Mutating a minibinder against photosystem reaction center subunit H

The surface this binder covers is a patch of strands and loops, with a short helix at one edge, on photosystem reaction center subunit H from Chengkuizengella. The target sequence may represent one domain of the protein, and the binder is a helical chain of 79 residues. All structures and outcomes here are computed, and no experiment supports the statements about binding.

Target sequence: MHKARDIIGLPVIEIEKGEQTGSVKDFLLNNNWEIQAIILEGKRWFSSTRIVDWKNIISFGKDAVTIQNEEVIQQLDDVSNQFHPLYDGEKKILGLPILTVNGHELGMVDDVYFGGKLGRKIIGYELTDGLISDIQDGKKWMPAPIQITVGKDAIIVPVQSEQDLEDS

Starting binder: SVEDKFQFLKIVAKSPSFTDEEALDLFQDFFEDEEDVSGEMKETLMNGMDRRLAKSTAPNAEELKARAAALKKRLGLSN

Folding the sequences together gives this model.
């Protein structure tokens, strides 16, 4: 399993020639809140945003992300623009408040875990309130709930997610 | 970090958001991927998994208990 921030900035290496094609800038999440693609840091001063679809990623390694060749790199298009960046952009997940269906605020998204063998699925959310509780108790983790609603202004989770967080 | 993953997995051990098989898969991935896991971390996580599986109503609960026992043996845990 991988903490998403640990992948940000890693070199993206194509294995056919052993060459770096870019670095990981961000993730794109689909409407089922799974990782759809990585966004590459561009090396060209006016190039369009480049992505690698999840199916074309060989591995998230400790020191690099590997892909087969540079031909799997695509440009971001209108269909991909409907997806949600994790860290940067108007529709980003980072900093969204998480509320239970009862209106209880659990915190804000600070990071995510995605599964190794579970593949592209987000398995947990790191939460922050940006306050004294983070200093005293550290950041809290919420397991990814089966039912989640991601809106423009908030993420809505079942009441069970509050209990999971309190038990941490 | 290894510590962050450890804290998250302690929650996974108790969470109904995962199937028993999914929880065990996540534990196995952690031990395979991380080299600097202390004996205390191994023991804490596997005791939590044992408690989870003891309450399991999954159809494959006995298979999952056997997988957990094998994992404990690979980790050098003996009970």

The binder's first helix lies across the target's Met1, Tyr113, Trp141 and Pro143, and its second runs past Lys117, Leu118 and Lys121. Each round mutates the template, meaning the best design so far, and is judged against it.

Round 1. Ser1Glu changes the binder's first residue, which only grazes the target's Asp6 and Tyr113. Predicted binding is essentially unchanged. The glutamate still brushes Asp6, and this tip of the chain probably contributes little. The starting design remains the template.

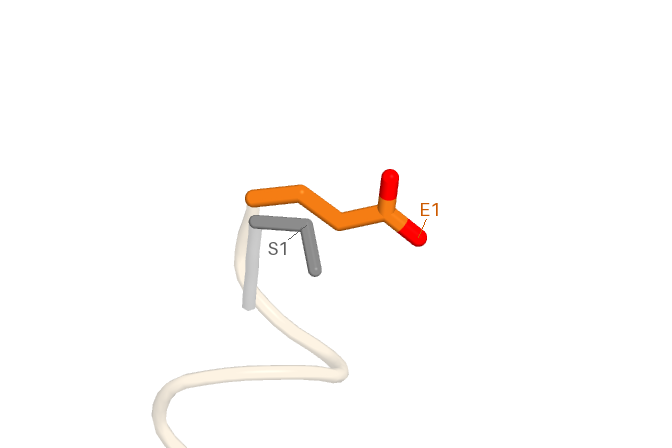
Ser1Glu, with no target residue near enough to draw; in the close-ups the old side chain is gray, the new one orange and target residues blue. In every panel, a dashed line is a polar contact in that particular model; the text counts only contacts that most of the models share.

Round 2. Val12Ile lengthens a first-helix side chain that has no steady contact with the target. The variant is a better predicted binder and becomes the template. Ile12 rests against the target's Pro143, suggesting that the added carbon closes a small nonpolar gap. Elsewhere, the binder's Asp4 gains a salt bridge to Lys139 and its Gln7 meets Trp141.

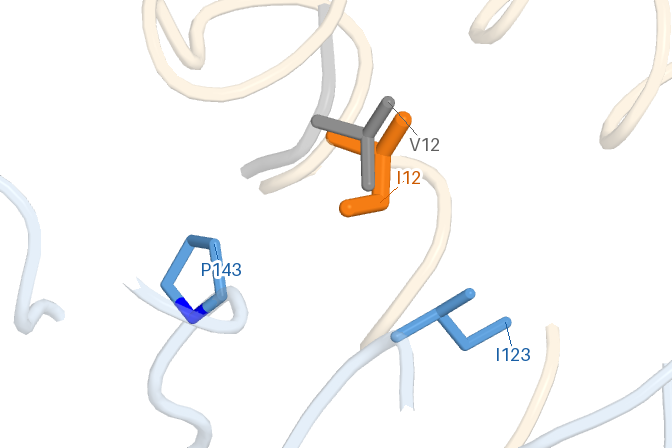
Val12Ile beside the target's Ile123 and Pro143.

Round 3. Lys5Gly removes a first-helix side chain that lies against the target's Met1. Predicted binding is weaker, and Lys5 stays. The backbone of Gly5 hydrogen-bonds to the target's Tyr113, but the new contacts of Asp4 and Gln7 disappear. Glycine's flexibility may unsettle this end of the helix.

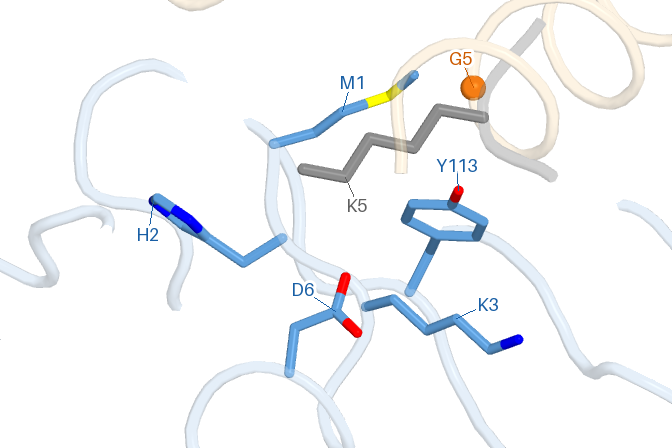
Lys5Gly with the target's Met1, Lys3 and Tyr113.

Round 4. Asp29Glu extends a second-helix acid that touches the target's Gly116 and hydrogen-bonds to the backbone of Lys117. The change is computed to be neutral and is not kept. Glu29 bonds instead to the backbones of Met1 and Gly116, apparently an even trade.

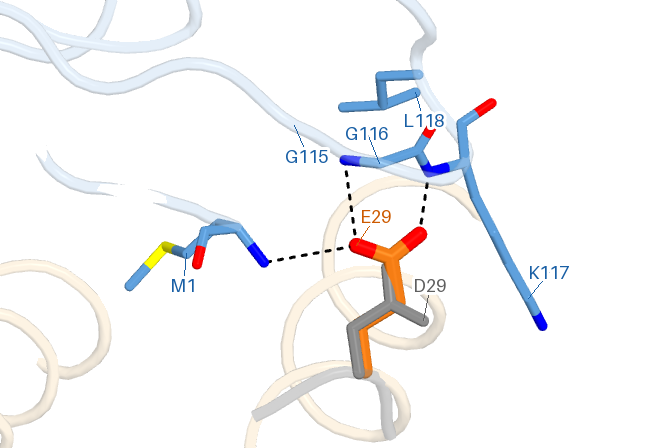
Asp29Glu near the target's Met1, Gly116 and Lys117.

Round 5. Ser17Asp puts a charge in the loop after the binder's first helix, where serine skims the target's Ala144, Pro145, Ile146 and Asp164. This is computed to be unfavorable, so the template stands. Asp17 leans on Pro145 but sits near the like charge of Asp164, and the binder's Asp4 loses Lys139. Repulsion could contribute, though these contacts do not settle the cause.

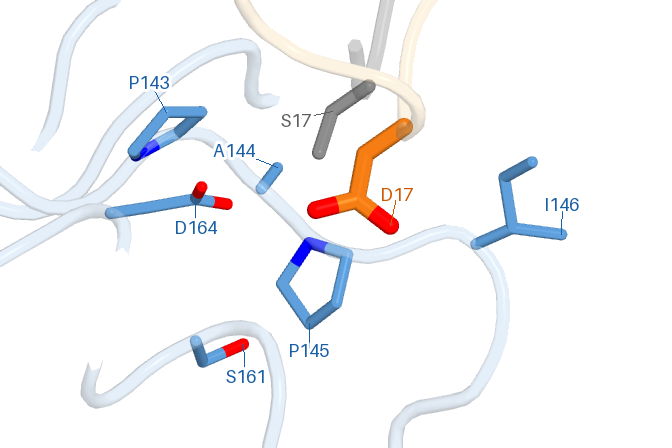
Ser17Asp among the target's Pro145, Ile146 and Asp164.

Round 6. Asp4Glu + Asp25Pro alters both contacting helices. Asp4 forms salt bridges with the target's Lys3 and Lys139 while lying near Glu126, and Asp25 rests on Lys117. The pair gives a poorer predicted binder and is discarded. Glu4 loses the bridges but stays near Glu126, and Pro25 makes no steady contact. Either a misplaced charge or proline's disruption of a helix could be responsible.

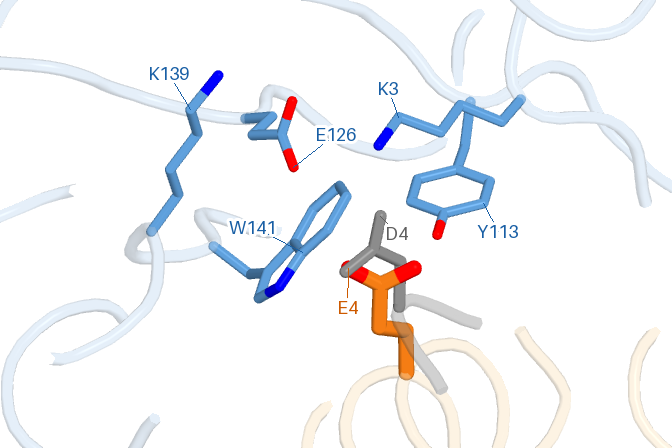
Asp4Glu with the target's Lys3, Glu126 and Lys139.

Round 7. Ser17Lys tries a positive charge at the loop serine that skims the target's Ala144 to Ile146 and Asp164. Predicted binding weakens, and serine is retained. Lys17 does form a salt bridge with Asp164 and touches Pro143, but the binder's Ser15 loses its own contact with Pro143. Since both charges fare worse on this template, the fit of the loop may matter more than charge pairing.

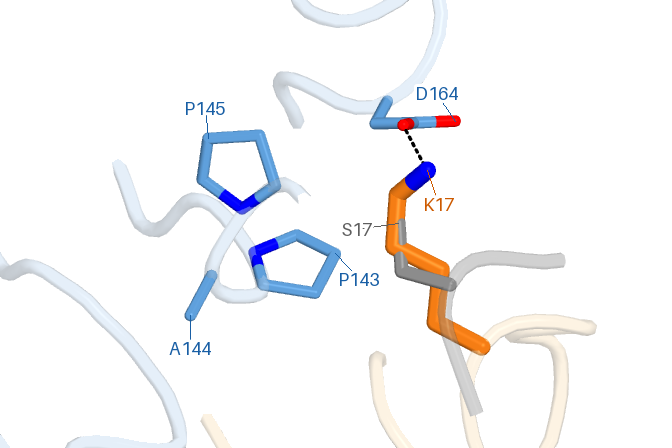
Ser17Lys near the target's Pro143 and Asp164.

Round 8. Leu9Met swaps a first-helix residue that contacts the target's Met1. Predicted binding holds level, leaving the template as it is. Met9 makes the same contact, so either nonpolar side chain seems adequate.

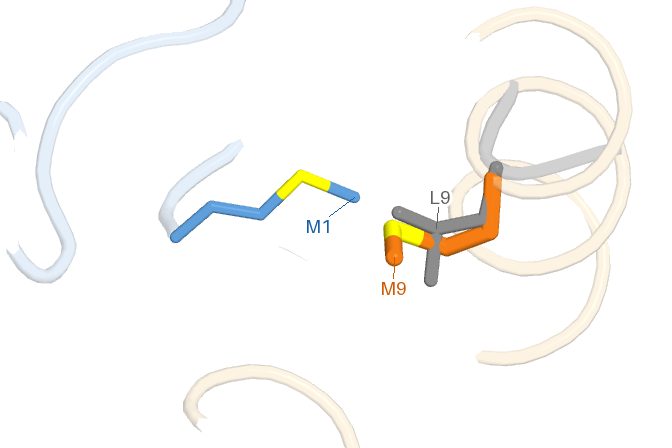
Leu9Met beside the target's Met1.

Round 9. Glu35Gln neutralizes a binder loop residue that forms a salt bridge with the target's Lys62. The variant is an equivalent predicted binder and is not adopted. Gln35 has no steady partner, which suggests that this outlying bridge is worth little, as is common for ion pairs exposed to water.

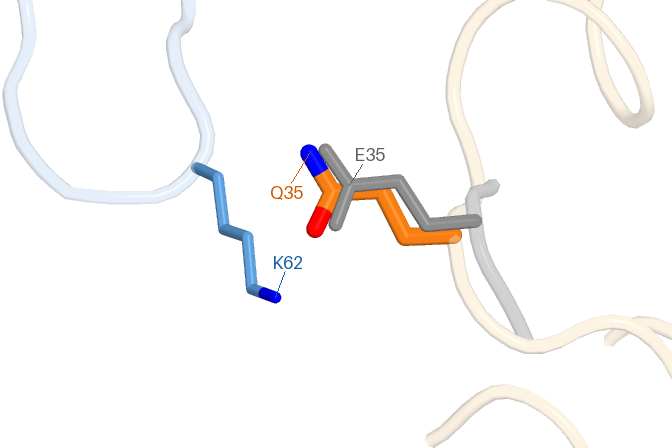
Glu35Gln and the target's Lys62.

Round 10. Leu26Arg replaces a second-helix leucine that nestles against the target's Leu118 and Ile123. Predicted binding is far weaker, and Leu26 stays. The variant cannot be placed reliably on the target, so it has no contacts to interpret. A long, charged side chain probably cannot be accommodated against this hydrophobic patch.

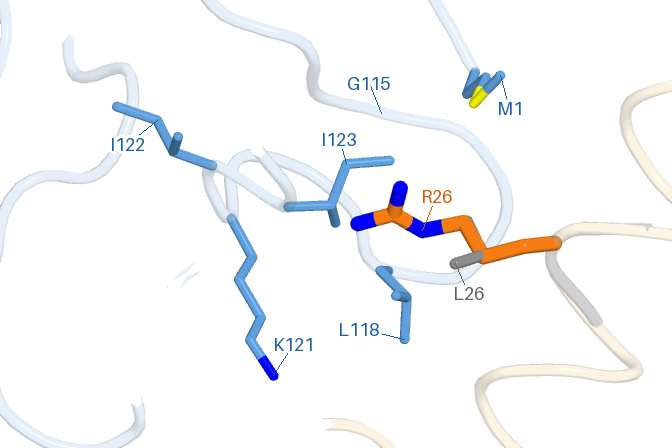
Leu26Arg laid onto the template's pose, near the target's Leu118 and Ile123.

Round 11. Phe8Trp enlarges a first-helix side chain surrounded by the target's Met1, Tyr113, Ile123, Gly124 and Trp141. The mutation is computed to make little difference and is set aside. Trp8 gives up Ile123 and reaches Met142, while the binder shifts and its Ile12 picks up Ile123. The interface seems to absorb the bigger ring by rearranging, with no net benefit.

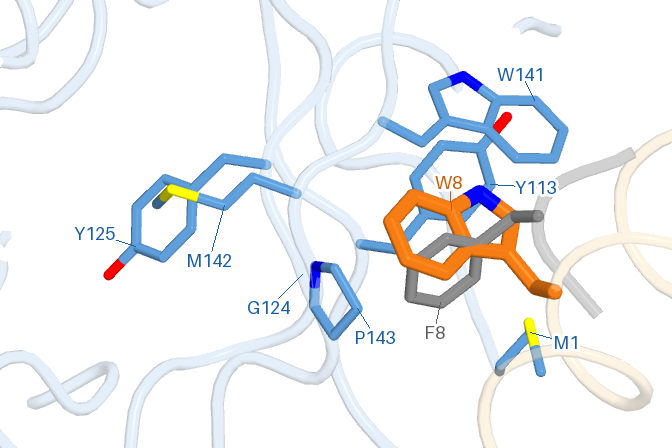
Phe8Trp among the target's Met1, Tyr113, Gly124, Trp141 and Met142.

Round 12. Phe8Leu puts a smaller, nonaromatic side chain in place of the same phenylalanine, between the target's Met1, Tyr113, Ile123, Gly124 and Trp141. Predicted binding is stronger, and Leu8 joins Ile12 in the template. Leucine keeps Tyr113, Gly124 and Trp141 but releases Met1 and Ile123. The binder's Ser17 now meets Pro145, although its Asp4 loses the bridge to Lys3. Leucine may let the helix sit more comfortably than either ring does, but the contacts alone do not explain the gain.

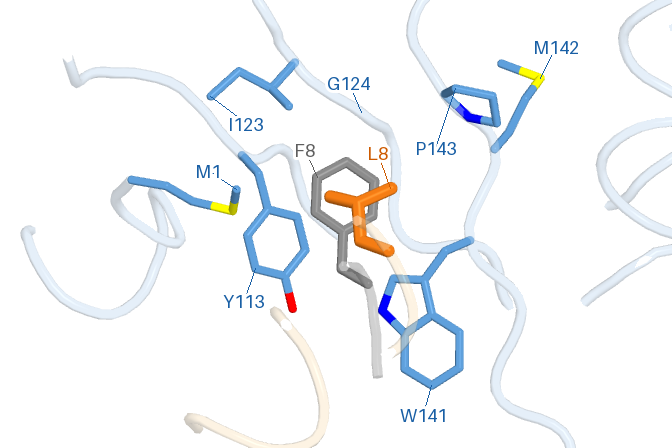
Phe8Leu with the target's Tyr113, Gly124 and Trp141.

Round 13. Leu9Met + Gln28Arg changes the leucine on the target's Met1 and a second-helix glutamine that only brushes Lys117. The result is a much poorer predicted binder, and neither mutation is kept. Met9 still touches Met1 and Arg28 finds no steady partner, while the binder's Asp4 loses Lys139 and its Gln7 loses Trp141. Leu9Met was harmless on the previous template, so suspicion falls on arginine, perhaps repelled by Lys117, but it is never tested alone.

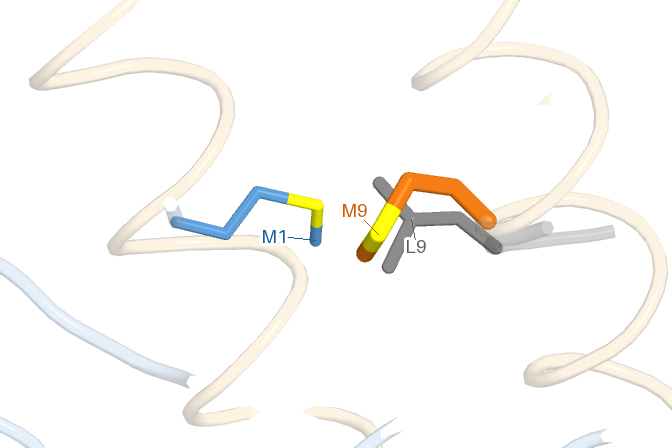
Leu9Met next to the target's Met1.

Round 14. Gln7His + Ile11Gly changes two first-helix residues. Gln7 lies on the target's Trp141, and Ile11 contacts Trp141, Pro143, Asp164 and Ser168. The pair is computed to be highly favorable, and both mutations enter the template. His7 touches Trp141 and Ser168, while Gly11 makes only glancing contacts. The binder's Lys10 reaches Glu166, and its Asp4 regains Lys3 and adds a backbone hydrogen bond to Trp141. Removing isoleucine's bulk may let the helix settle closer, or histidine's ring may suit Trp141, and the two effects cannot be separated.

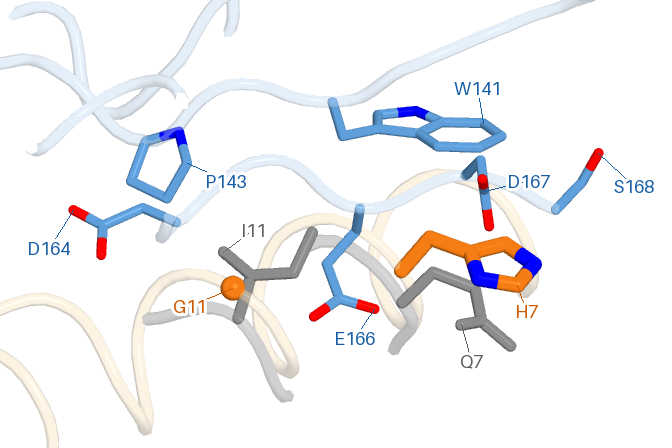
Gln7His + Ile11Gly near the target's Trp141, Pro143, Glu166 and Ser168.

Round 15. Lys5Ser + Ser17Asp revisits two positions. Lys5 now lies on the target's Met1 and Tyr113, and Ser17 on Pro145 and Ile146, with hydrogen bonds to the backbones of Met1 and Ile146 respectively. Predicted binding is about the same, so the template is unchanged. Ser5 hardly reaches the target. Asp17 preserves serine's contacts despite the nearby Asp164, though the binder's Lys14 and Ser15 each lose a hydrogen bond. The penalty seen in round 5 evidently depends on context, either the newer template or the accompanying mutation.

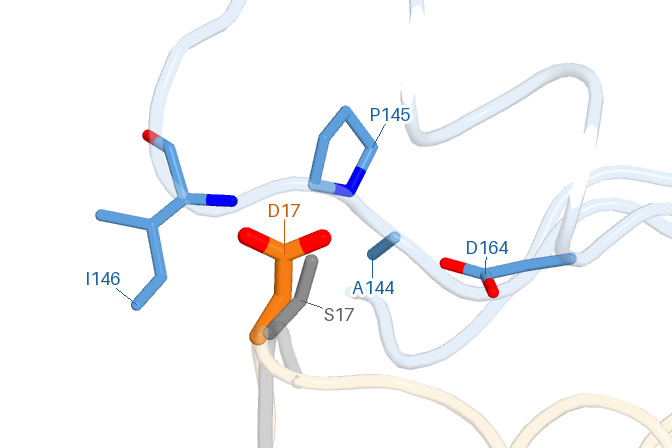
Ser17Asp with the target's Pro145, Ile146 and Asp164.

Round 16. Asp4Val removes the acid that bridges the target's Lys3 and Lys139, sits near Glu126 and touches Trp141. Predicted binding is far weaker, and Asp4 is retained. Val4 lies against Tyr113 and Trp141, but the salt bridges vanish, and the binder's Phe18 loses Pro143. Nonpolar contact seemingly cannot replace a charge placed between two lysines, and valine is also a poor helix former.

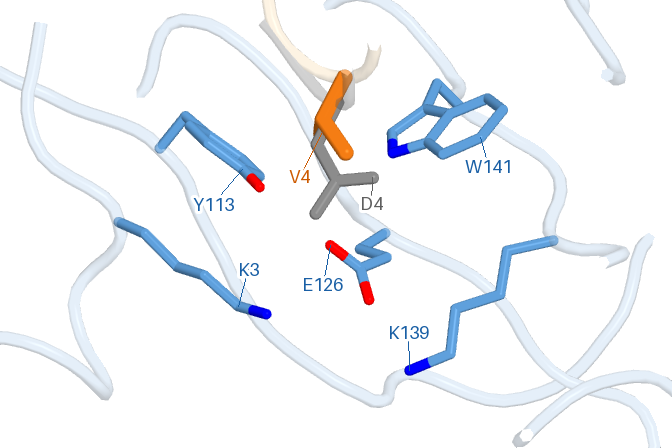
Asp4Val among the target's Lys3, Tyr113, Lys139 and Trp141.

The best design is the round 14 template, carrying Gln7His + Phe8Leu + Ile11Gly + Val12Ile. It is a far better predicted binder than the start, and its interface is modelled with confidence.

Final binder: SVEDKFHLLKGIAKSPSFTDEEALDLFQDFFEDEEDVSGEMKETLMNGMDRRLAKSTAPNAEELKARAAALKKRLGLSN

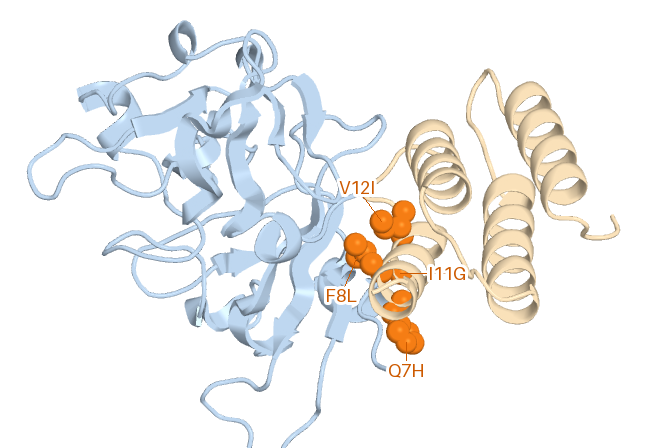
The final complex, with the target pale blue, the binder pale orange and side chains that differ from the start as orange spheres.

The predictions favor a nonpolar core with side chains of moderate size. On the binder, that means leucine at 8 against the target's Tyr113 and Trp141, isoleucine at 12 on Pro143, and leucine at 26 beside Phe18 on the target's Leu118 and Ile123. Histidine at 7 and glycine at 11 are favored as a pair. The best-supported charge is the binder's Asp4, between the target's Lys3 and Lys139, while positions 1, 9, 29 and 35 tolerate the substitutions tried singly.

The predictions argue against arginine at 26, valine at 4, glycine at 5 and lysine at 17, with aspartate at 17 tolerated only in one context. Proline at 25, glutamate at 4 and arginine at 28 are suspect, though each appears only alongside another mutation. Overall, the modelled interface seems to reward a close fit more than added bulk or extra contacts.